# Tuning a minibinder against a YdhG-like domain

The target is a YdhG-like domain-containing protein: MAELKTRKTEASVTDFLNGIADERKRQESFTLLELMREATGQEPKMWGANIVGFGDVHLRYETGRELDWFPVGFSPRKQNLTVYINKGLTDYQPLLGRLGKYRTGKSCLYINKLADVDTGVLKEIIRQASMAGIFYSQ

The starting design is a 78-residue minibinder: HMTLKELLDALRDFMERGGGIDEFYALFDAFEELMDEADERADDDDDDDDDYDYELMDALWDLMMKAMPKQAVGYYNQ

Predicted starting complex, target first:
Amino acid sequence: MAELKTRKTEASVTDFLNGIADERKRQESFTLLELMREATGQEPKMWGANIVGFGDVHLRYETGRELDWFPVGFSPRKQNLTVYINKGLTDYQPLLGRLGKYRTGKSCLYINKLADVDTGVLKEIIRQASMAGIFYSQ
Amino acid sequence: HMTLKELLDALRDFMERGGGIDEFYALFDAFEELMDEADERADDDDDDDDDYDYELMDALWDLMMKAMPKQAVGYYNQ
Repeated sequence: MAELKTRKTEASVTDFLNGIADERKRQESFTLLELMREATGQEPKMWGANIVGFGDVHLRYETGRELDWFPVGFSPRKQNLTVYINKGLTDYQPLLGRLGKYRTGKSCLYINKLADVDTGVLKEIIRQASMAGIFYSQ
Repeated sequence: HMTLKELLDALRDFMERGGGIDEFYALFDAFEELMDEADERADDDDDDDDDYDYELMDALWDLMMKAMPKQAVGYYNQ
């Protein structure tokens, strides 16, 4: 079986975040790391080169293929902090209405600056999402 | 080296064909390479790169969720 880059790795999350050149983005990334550690009760782990994941869900398919994946995580990007809510965002609409300024996809939050959002609300979204697993909500 | 548009097209084609899980992760690895390249180029908060990131990320997550079998069971810390 080929080794997949997006799998959970042993690489240091702290080393990854310390490698961020922009000081604001680096400080915000450490703030988000602690927020998500507290919300999930899980230690962060690297998934691939660019994703910090919290939690570890083992999936089995009917074909016998097995996969590990994360229910919530984030990736610091040059233009934003991308927060992955892998169950999807449908169930969190009341909280999203109070979150502040962000963009969304179907299961991702894109936050330009943490100052744009209520971190208490963000923490609660992540807390609920970490308990819900990874199956996509319709 | 795929462009962002080519990768989006490949993901859409993958979804239409119903491709395999190994091919899906190969496409996601290509996404990570493109995102690393985009981050190396990006210096501006109002660049269209944000729009490409949102579309590609949504396409990947949507395909991933749709590709997962209905009977898959999630376990924390297996």

The binder meets the target mainly through its second and third helices. Helix 2 runs from the target's Y61 and R65, past I51, W69 and N50, to the basic pair R77 and K78. Helix 3 covers the target's Y84, N86 and the stretch from R103 to Y110.

Every structure here is a model, and every gain, loss or tie in binding is computed rather than measured. Each candidate is one edit to the template, meaning the best design so far, and is compared with it.

## The rim near target K5 and K106

Applied to the starting design, D29→E is predicted to favor binding. In helix 2, the aspartate lies against target K5 and hydrogen-bonds to T6, whereas the glutamate only grazes L4 and T6. The benefit may be indirect: binder F28 picks up target W47, binder W61 reaches target I51, and binder E32 gains a hydrogen bond to the target's N50 backbone. This candidate becomes the template.

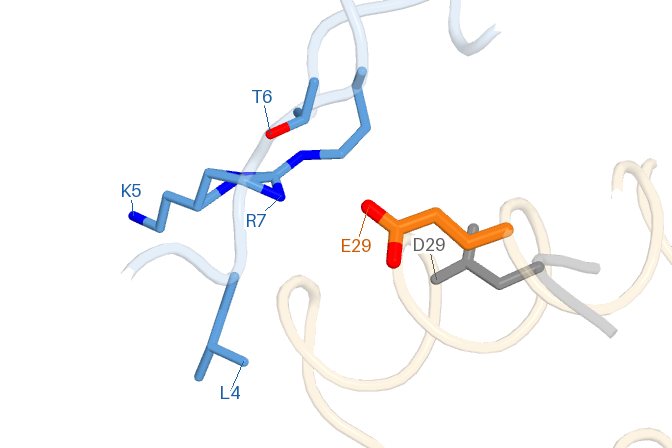
D29→E beside target L4, K5, T6 and R7, with the old side chain gray, the new one orange and target residues blue. In every panel, a dashed line is a polar contact in that particular model; the text goes by what most predictions agree on, which may be fewer bonds.

Following K66→Y, in helix 3, predicted binding is reduced. The lysine sits near the like charge of target K106, so removing it looks sensible, but the tyrosine finds no lasting partner. Farther along, binder M68 loses target I134, and the binder's P69 backbone loses its hydrogen bond to target Y61. Those losses may outweigh any electrostatic relief, and the lysine stays.

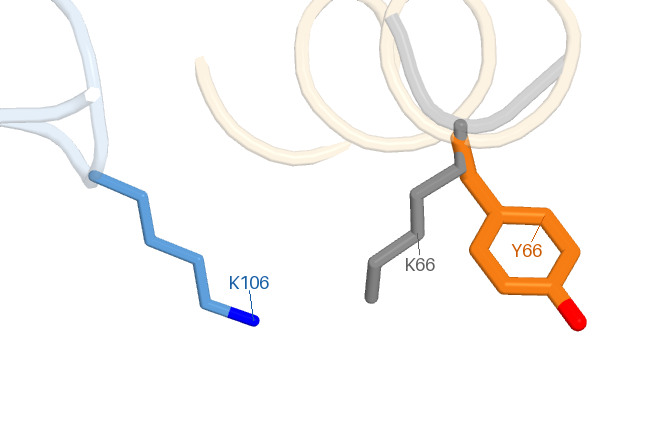
K66→Y near target K106.

## The G48–N50 loop

For E32→D, in helix 2, predicted affinity goes up sharply. The glutamate already hydrogen-bonds to the backbone of target A49 and N50. The aspartate keeps those bonds, nestles against G48 and A49, and adds bonds to N50, including one from its own backbone. Binder M35 also settles onto target N50 and I51. Backbone amides in a loop make a good site for a carboxylate, and the shorter side chain probably lets the helix sit closer. The edit is carried forward.

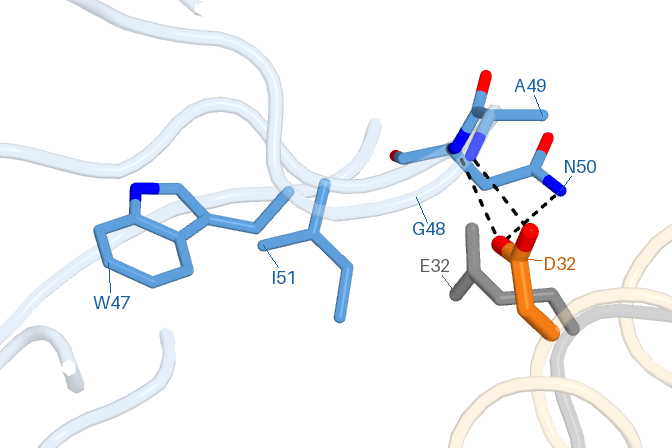
E32→D at the target segment from W47 to I51.

With D32→N introduced, modelled affinity falls. Asparagine is nearly the same shape, yet it makes none of the hydrogen bonds and only brushes target G48 through I51. Replacing an accepting oxygen with a donating amide group, and losing the charge, presumably spoils the match.

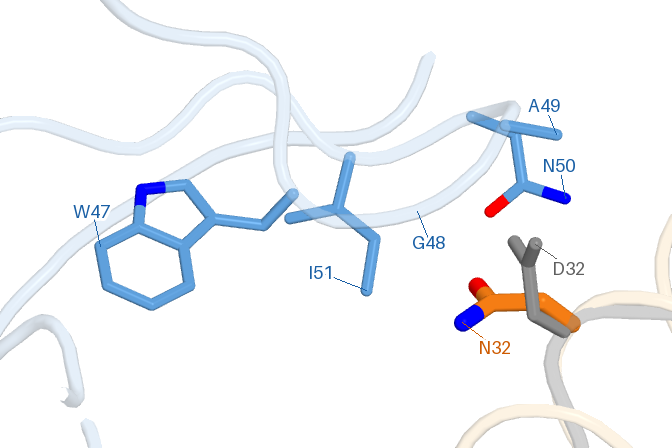
D32→N at the target segment from W47 to I51.

If the template takes D32→S, it is expected to bind less strongly. Only the bond from the binder's backbone to target N50 survives, and binder M35 slips off that residue. A small hydroxyl apparently cannot replace the carboxylate, so D32 stays.

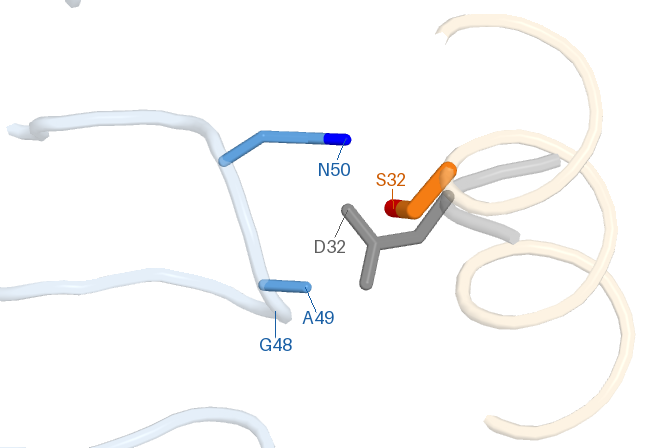
D32→S facing target G48, A49 and N50.

## Along helix 2 and the loop beyond it

Applied to the template, Y25→F disfavors binding in the prediction. Either ring rests on target L67 and W69, but only tyrosine can hydrogen-bond to the backbone of target D68. With the ring contacts preserved, the missing hydroxyl is the likely cost.

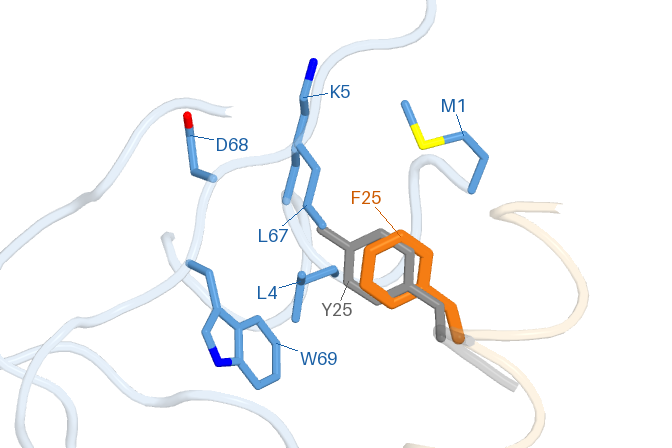
Y25→F among target residues including L67, D68 and W69.

Following A42→D, in the loop after helix 2, computed binding is weaker. The alanine touches target Q79; the aspartate lies against K78 instead, without forming a salt bridge. Binder D39 meanwhile loses its hydrogen bond to the K78 backbone, so the new acid may be disturbing a better-placed one.

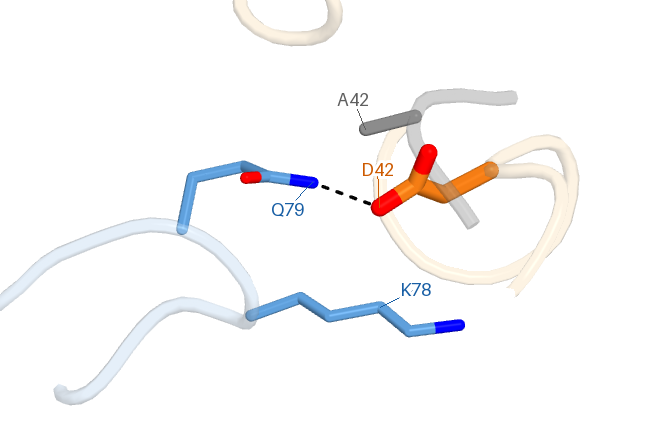
A42→D beside target K78 and Q79.

For D32→L, predicted affinity drops steeply. Leucine branches like aspartate but has no polar atoms in its side chain, and the hydrogen bonds to target A49 and N50 disappear. Binder Y25 also loses target W69, and binder F28 loses W47 and I51. This suggests that D32 helps seat the neighboring aromatics.

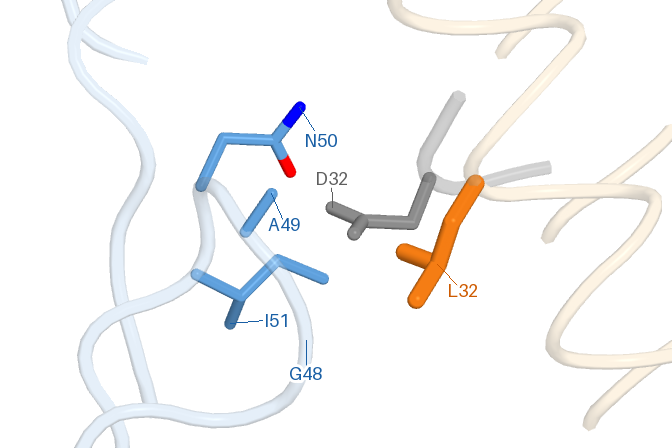
D32→L facing target G48, A49, N50 and I51.

With D39→A introduced, modelled affinity falls a long way. The aspartate lies along target R77 and K78, forming a salt bridge with the first and a hydrogen bond to the backbone of the second. Alanine offers just a bond from its own backbone to target Q79. Binder D36 takes up a salt bridge with R77, but this evidently does not compensate, and binder M35 comes away from target N50 and I51.

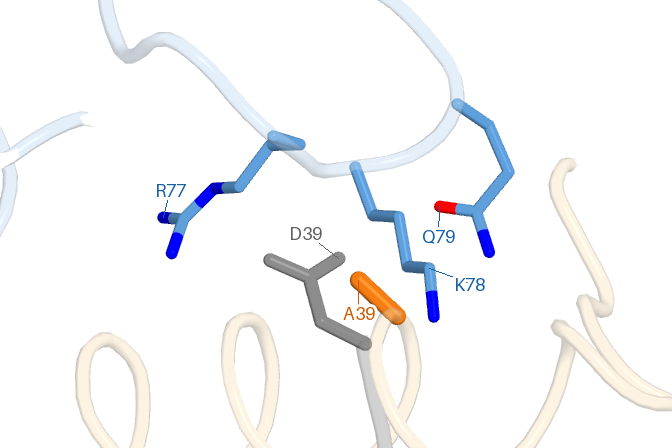
D39→A beside target R77, K78 and Q79.

If M35→A is made, the binder is expected to hold the target less tightly. Methionine spans target N50, I51 and R77, linking the patches held by binder D32 and D39. Alanine scarcely reaches R77, and D32 loses its close fit against target G48 and A49. The long, flexible side chain seems to fill the space between the patches.

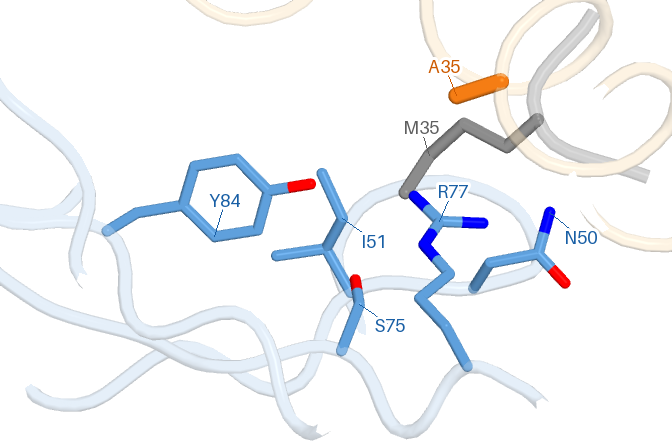
M35→A among target N50, I51, S75, R77 and Y84.

Applied to the template, D36→T is predicted to be binding-neutral. The aspartate only skims target N50 and R77. Threonine makes a hydrogen bond to N50, while binder A42 loses target Q79. An extra bond at the rim may gain little over bonding to water, and the template is unchanged.

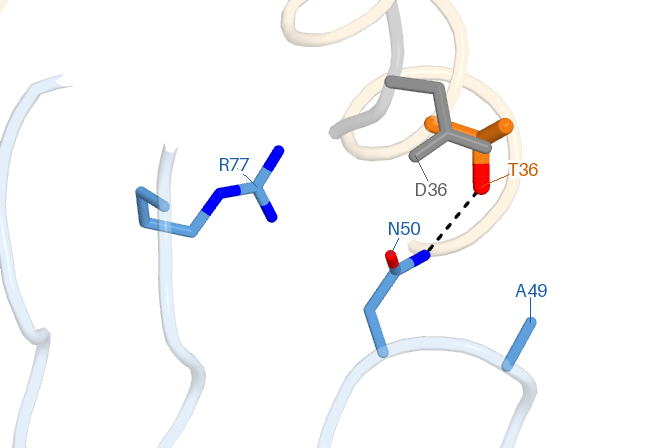
D36→T near target A49, N50 and R77.

## The loop after helix 3

Following M68→Y, predicted binding is reduced. Methionine fits among target L67, W69 and F135. Tyrosine keeps L67 but gives up the others and turns to target Y61. The binder's I21 and D22 both lose target R65, breaking the D22 salt bridge. A rigid ring seems a poor fit for the space that methionine occupies.

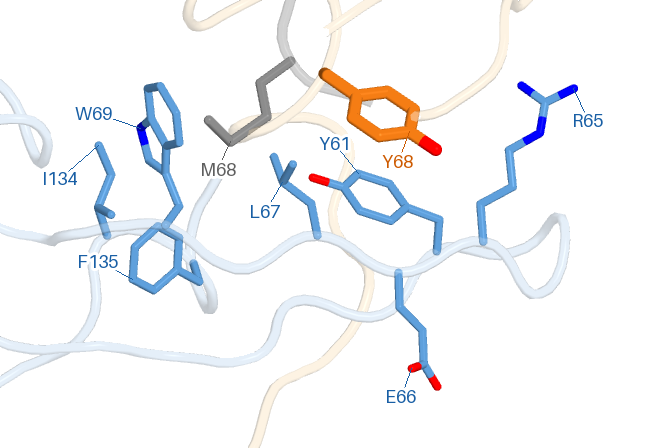
M68→Y among target residues including Y61, L67, W69 and F135.

For M68→W, predicted affinity is far lower. The indole touches only target Y61, abandoning L67, W69 and F135, and the whole binder shifts on the target. New salt bridges to target R103 and K106 do not rescue it. The larger ring probably worsens the same problem of fit, and M68 stays.

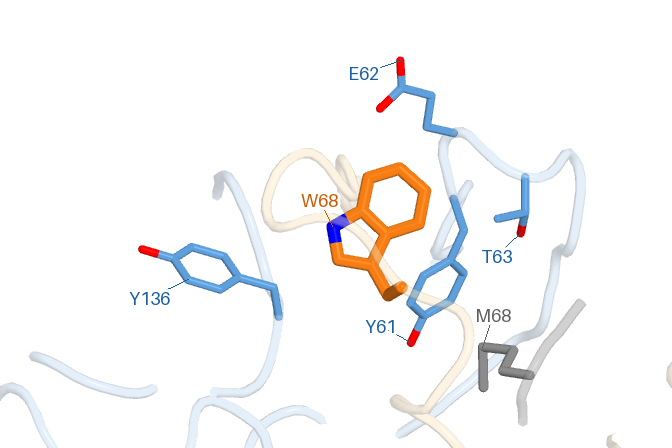
M68→W near target Y61, E62, T63 and Y136, with the old binder laid onto the new pose.

With K70→F introduced, modelled affinity falls. The lysine lies against target F135 and hydrogen-bonds to the Y136 backbone. Phenylalanine makes only glancing contact with target Y61, and binder M68 loses F135 too. Even among aromatic neighbors, a slender chain with a polar tip appears to serve better than a ring.

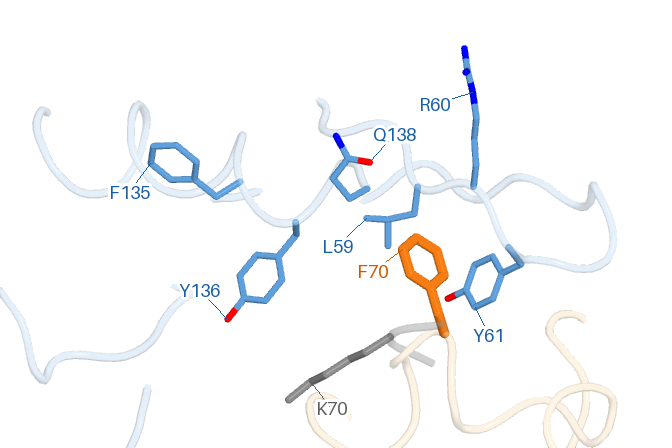
K70→F among target residues including Y61, F135 and Y136.

## The central face and its acidic flank

If the template takes D58→M, in helix 3, it is expected to bind more strongly. The aspartate contacts only target Y110, to which it hydrogen-bonds. Methionine stretches across target R103, T104, G105, C108 and Y110, while its backbone bonds to Y110. Binder Y54 gains contact with target R77, and binder E55 pairs with R103. Despite its basic residues, this patch seems to reward broad nonpolar coverage. The candidate becomes the template.

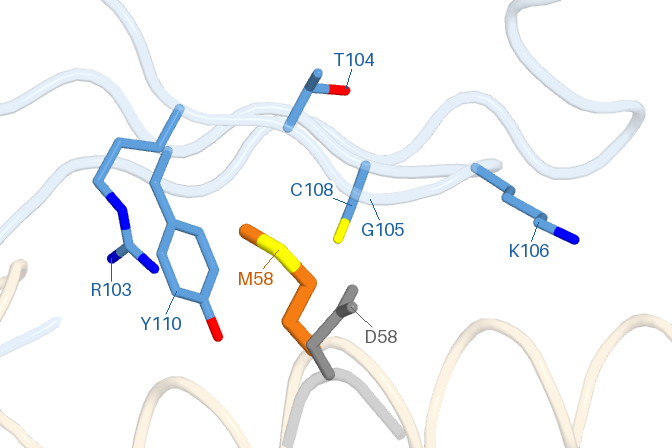
D58→M against target R103, T104, G105, K106, C108 and Y110.

Applied to this new template, D32→L strongly disfavors predicted binding. This time the leucine finds contacts with target T6 and I51, but the hydrogen bonds to the loop vanish again, and binder F28 loses target W47, G48 and I51. Nonpolar contact appears to be no substitute for that polar network.

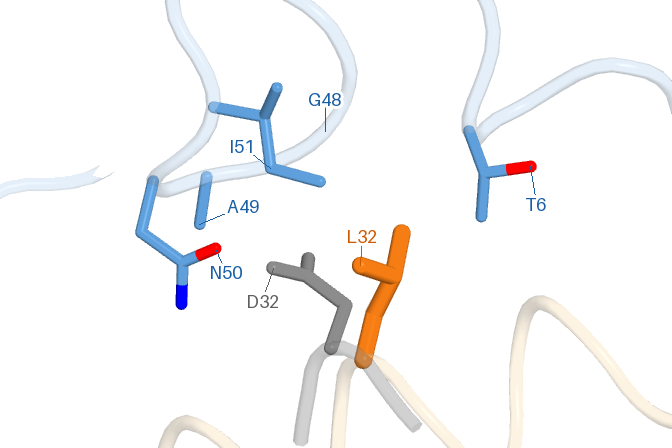
D32→L near target T6 and the segment from G48 to I51.

Following W61→Y, in helix 3, computed binding is greatly reduced. Tryptophan touches target I51, W69, F70, Y84, N86 and S107, and hydrogen-bonds to N86. Tyrosine preserves a bond to N86 and adds C108, but no longer reaches I51, W69 or F70. The likely cost is an underfilled hydrophobic pocket, accompanied by looser contacts from binder F28 and D32.

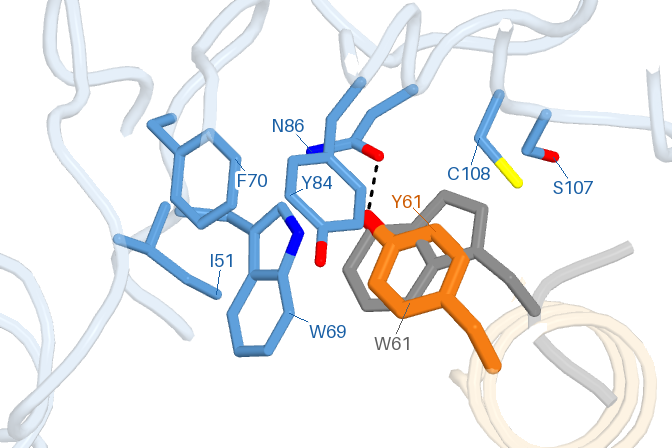
W61→Y among target I51, W69, F70, Y84, N86, S107 and C108.

For D50→R, in the acidic loop between helices 2 and 3, predicted affinity is essentially flat. Neither side chain makes a persistent contact with the target, which probably explains why even a charge reversal is tolerated. The edit is not kept.

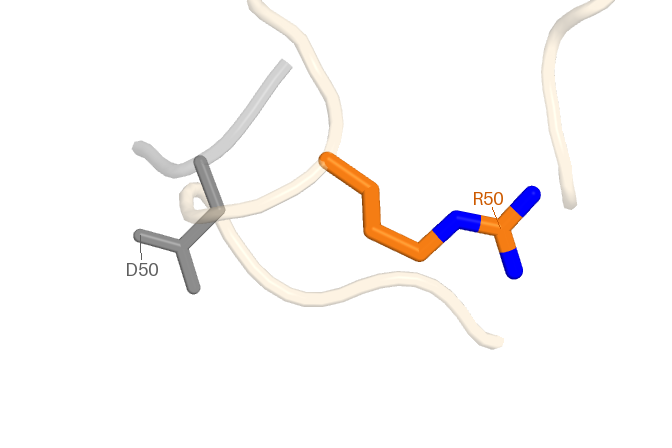
D50→R, with no target residue close enough to be drawn.

With D39→A introduced into the present template, modelled affinity falls sharply. Alanine still touches target K78, but the salt bridge to R77 and the hydrogen bond to the K78 backbone are gone. Binder D32 also loses its close contact with target G48 and A49. In both backgrounds, then, removing this carboxylate seems to loosen more of helix 2 than its own turn.

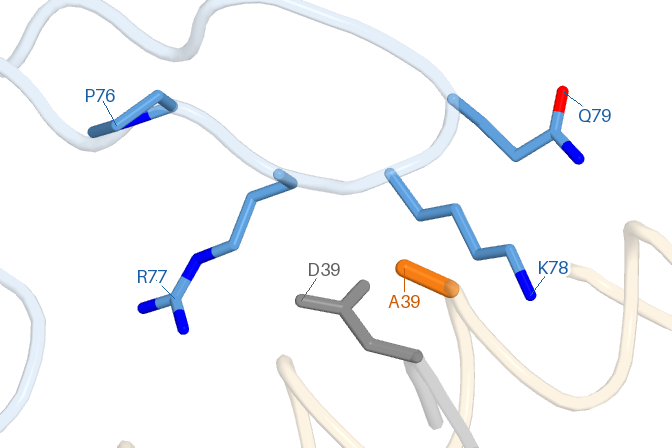
D39→A beside target P76, R77, K78 and Q79.

## The interface as a whole

The best design carries D29→E + E32→D + D58→M: HMTLKELLDALRDFMERGGGIDEFYALFEAFDELMDEADERADDDDDDDDDYDYELMMALWDLMMKAMPKQAVGYYNQ

It is predicted to bind far better than the starting design, and its interface is modelled with confidence. Beyond the helices, the binder's V73, G74 and Y76 pair as a strand with the backbone of target R60 and H58, a region that no edit tests directly.

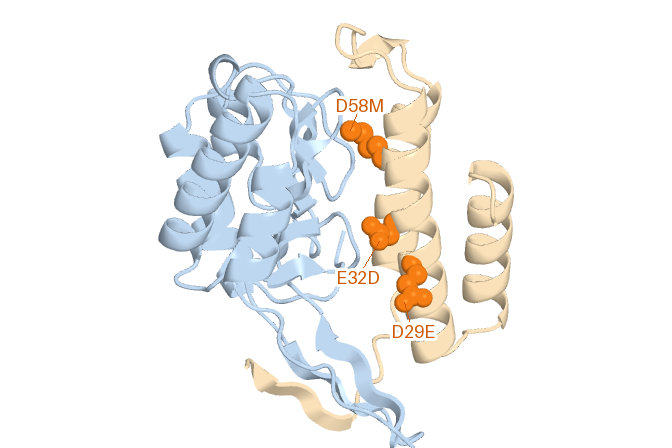
The whole final complex, with the target pale blue, the binder pale orange and the side chains that differ from the start as orange spheres.

The predictions favor a binder with precisely placed carboxylates on helix 2. Binder position 32 wants aspartate for the target's G48–N50 loop, ahead of a longer acid, an amide, a hydroxyl or a hydrophobe. Position 39 wants its aspartate for target R77 and K78, with methionine at 35 filling the gap between them. Glutamate is preferred to aspartate at 29, though the contacts explain this only indirectly.

The core favors tryptophan at binder position 61, tyrosine with its hydroxyl at 25, and flexible methionines at 58 and 68. Binder F28, never edited, is also part of this core. Lysine is preferred at 66 and 70 and alanine at 42, while 36 and 50 tolerate the substitutions tried.

The changes to avoid, on these predictions, are removing the carboxylate at 32 or 39, shrinking the side chain at 35 or 61, adding an acid at 42, and placing aromatic rings at 66, 68 or 70.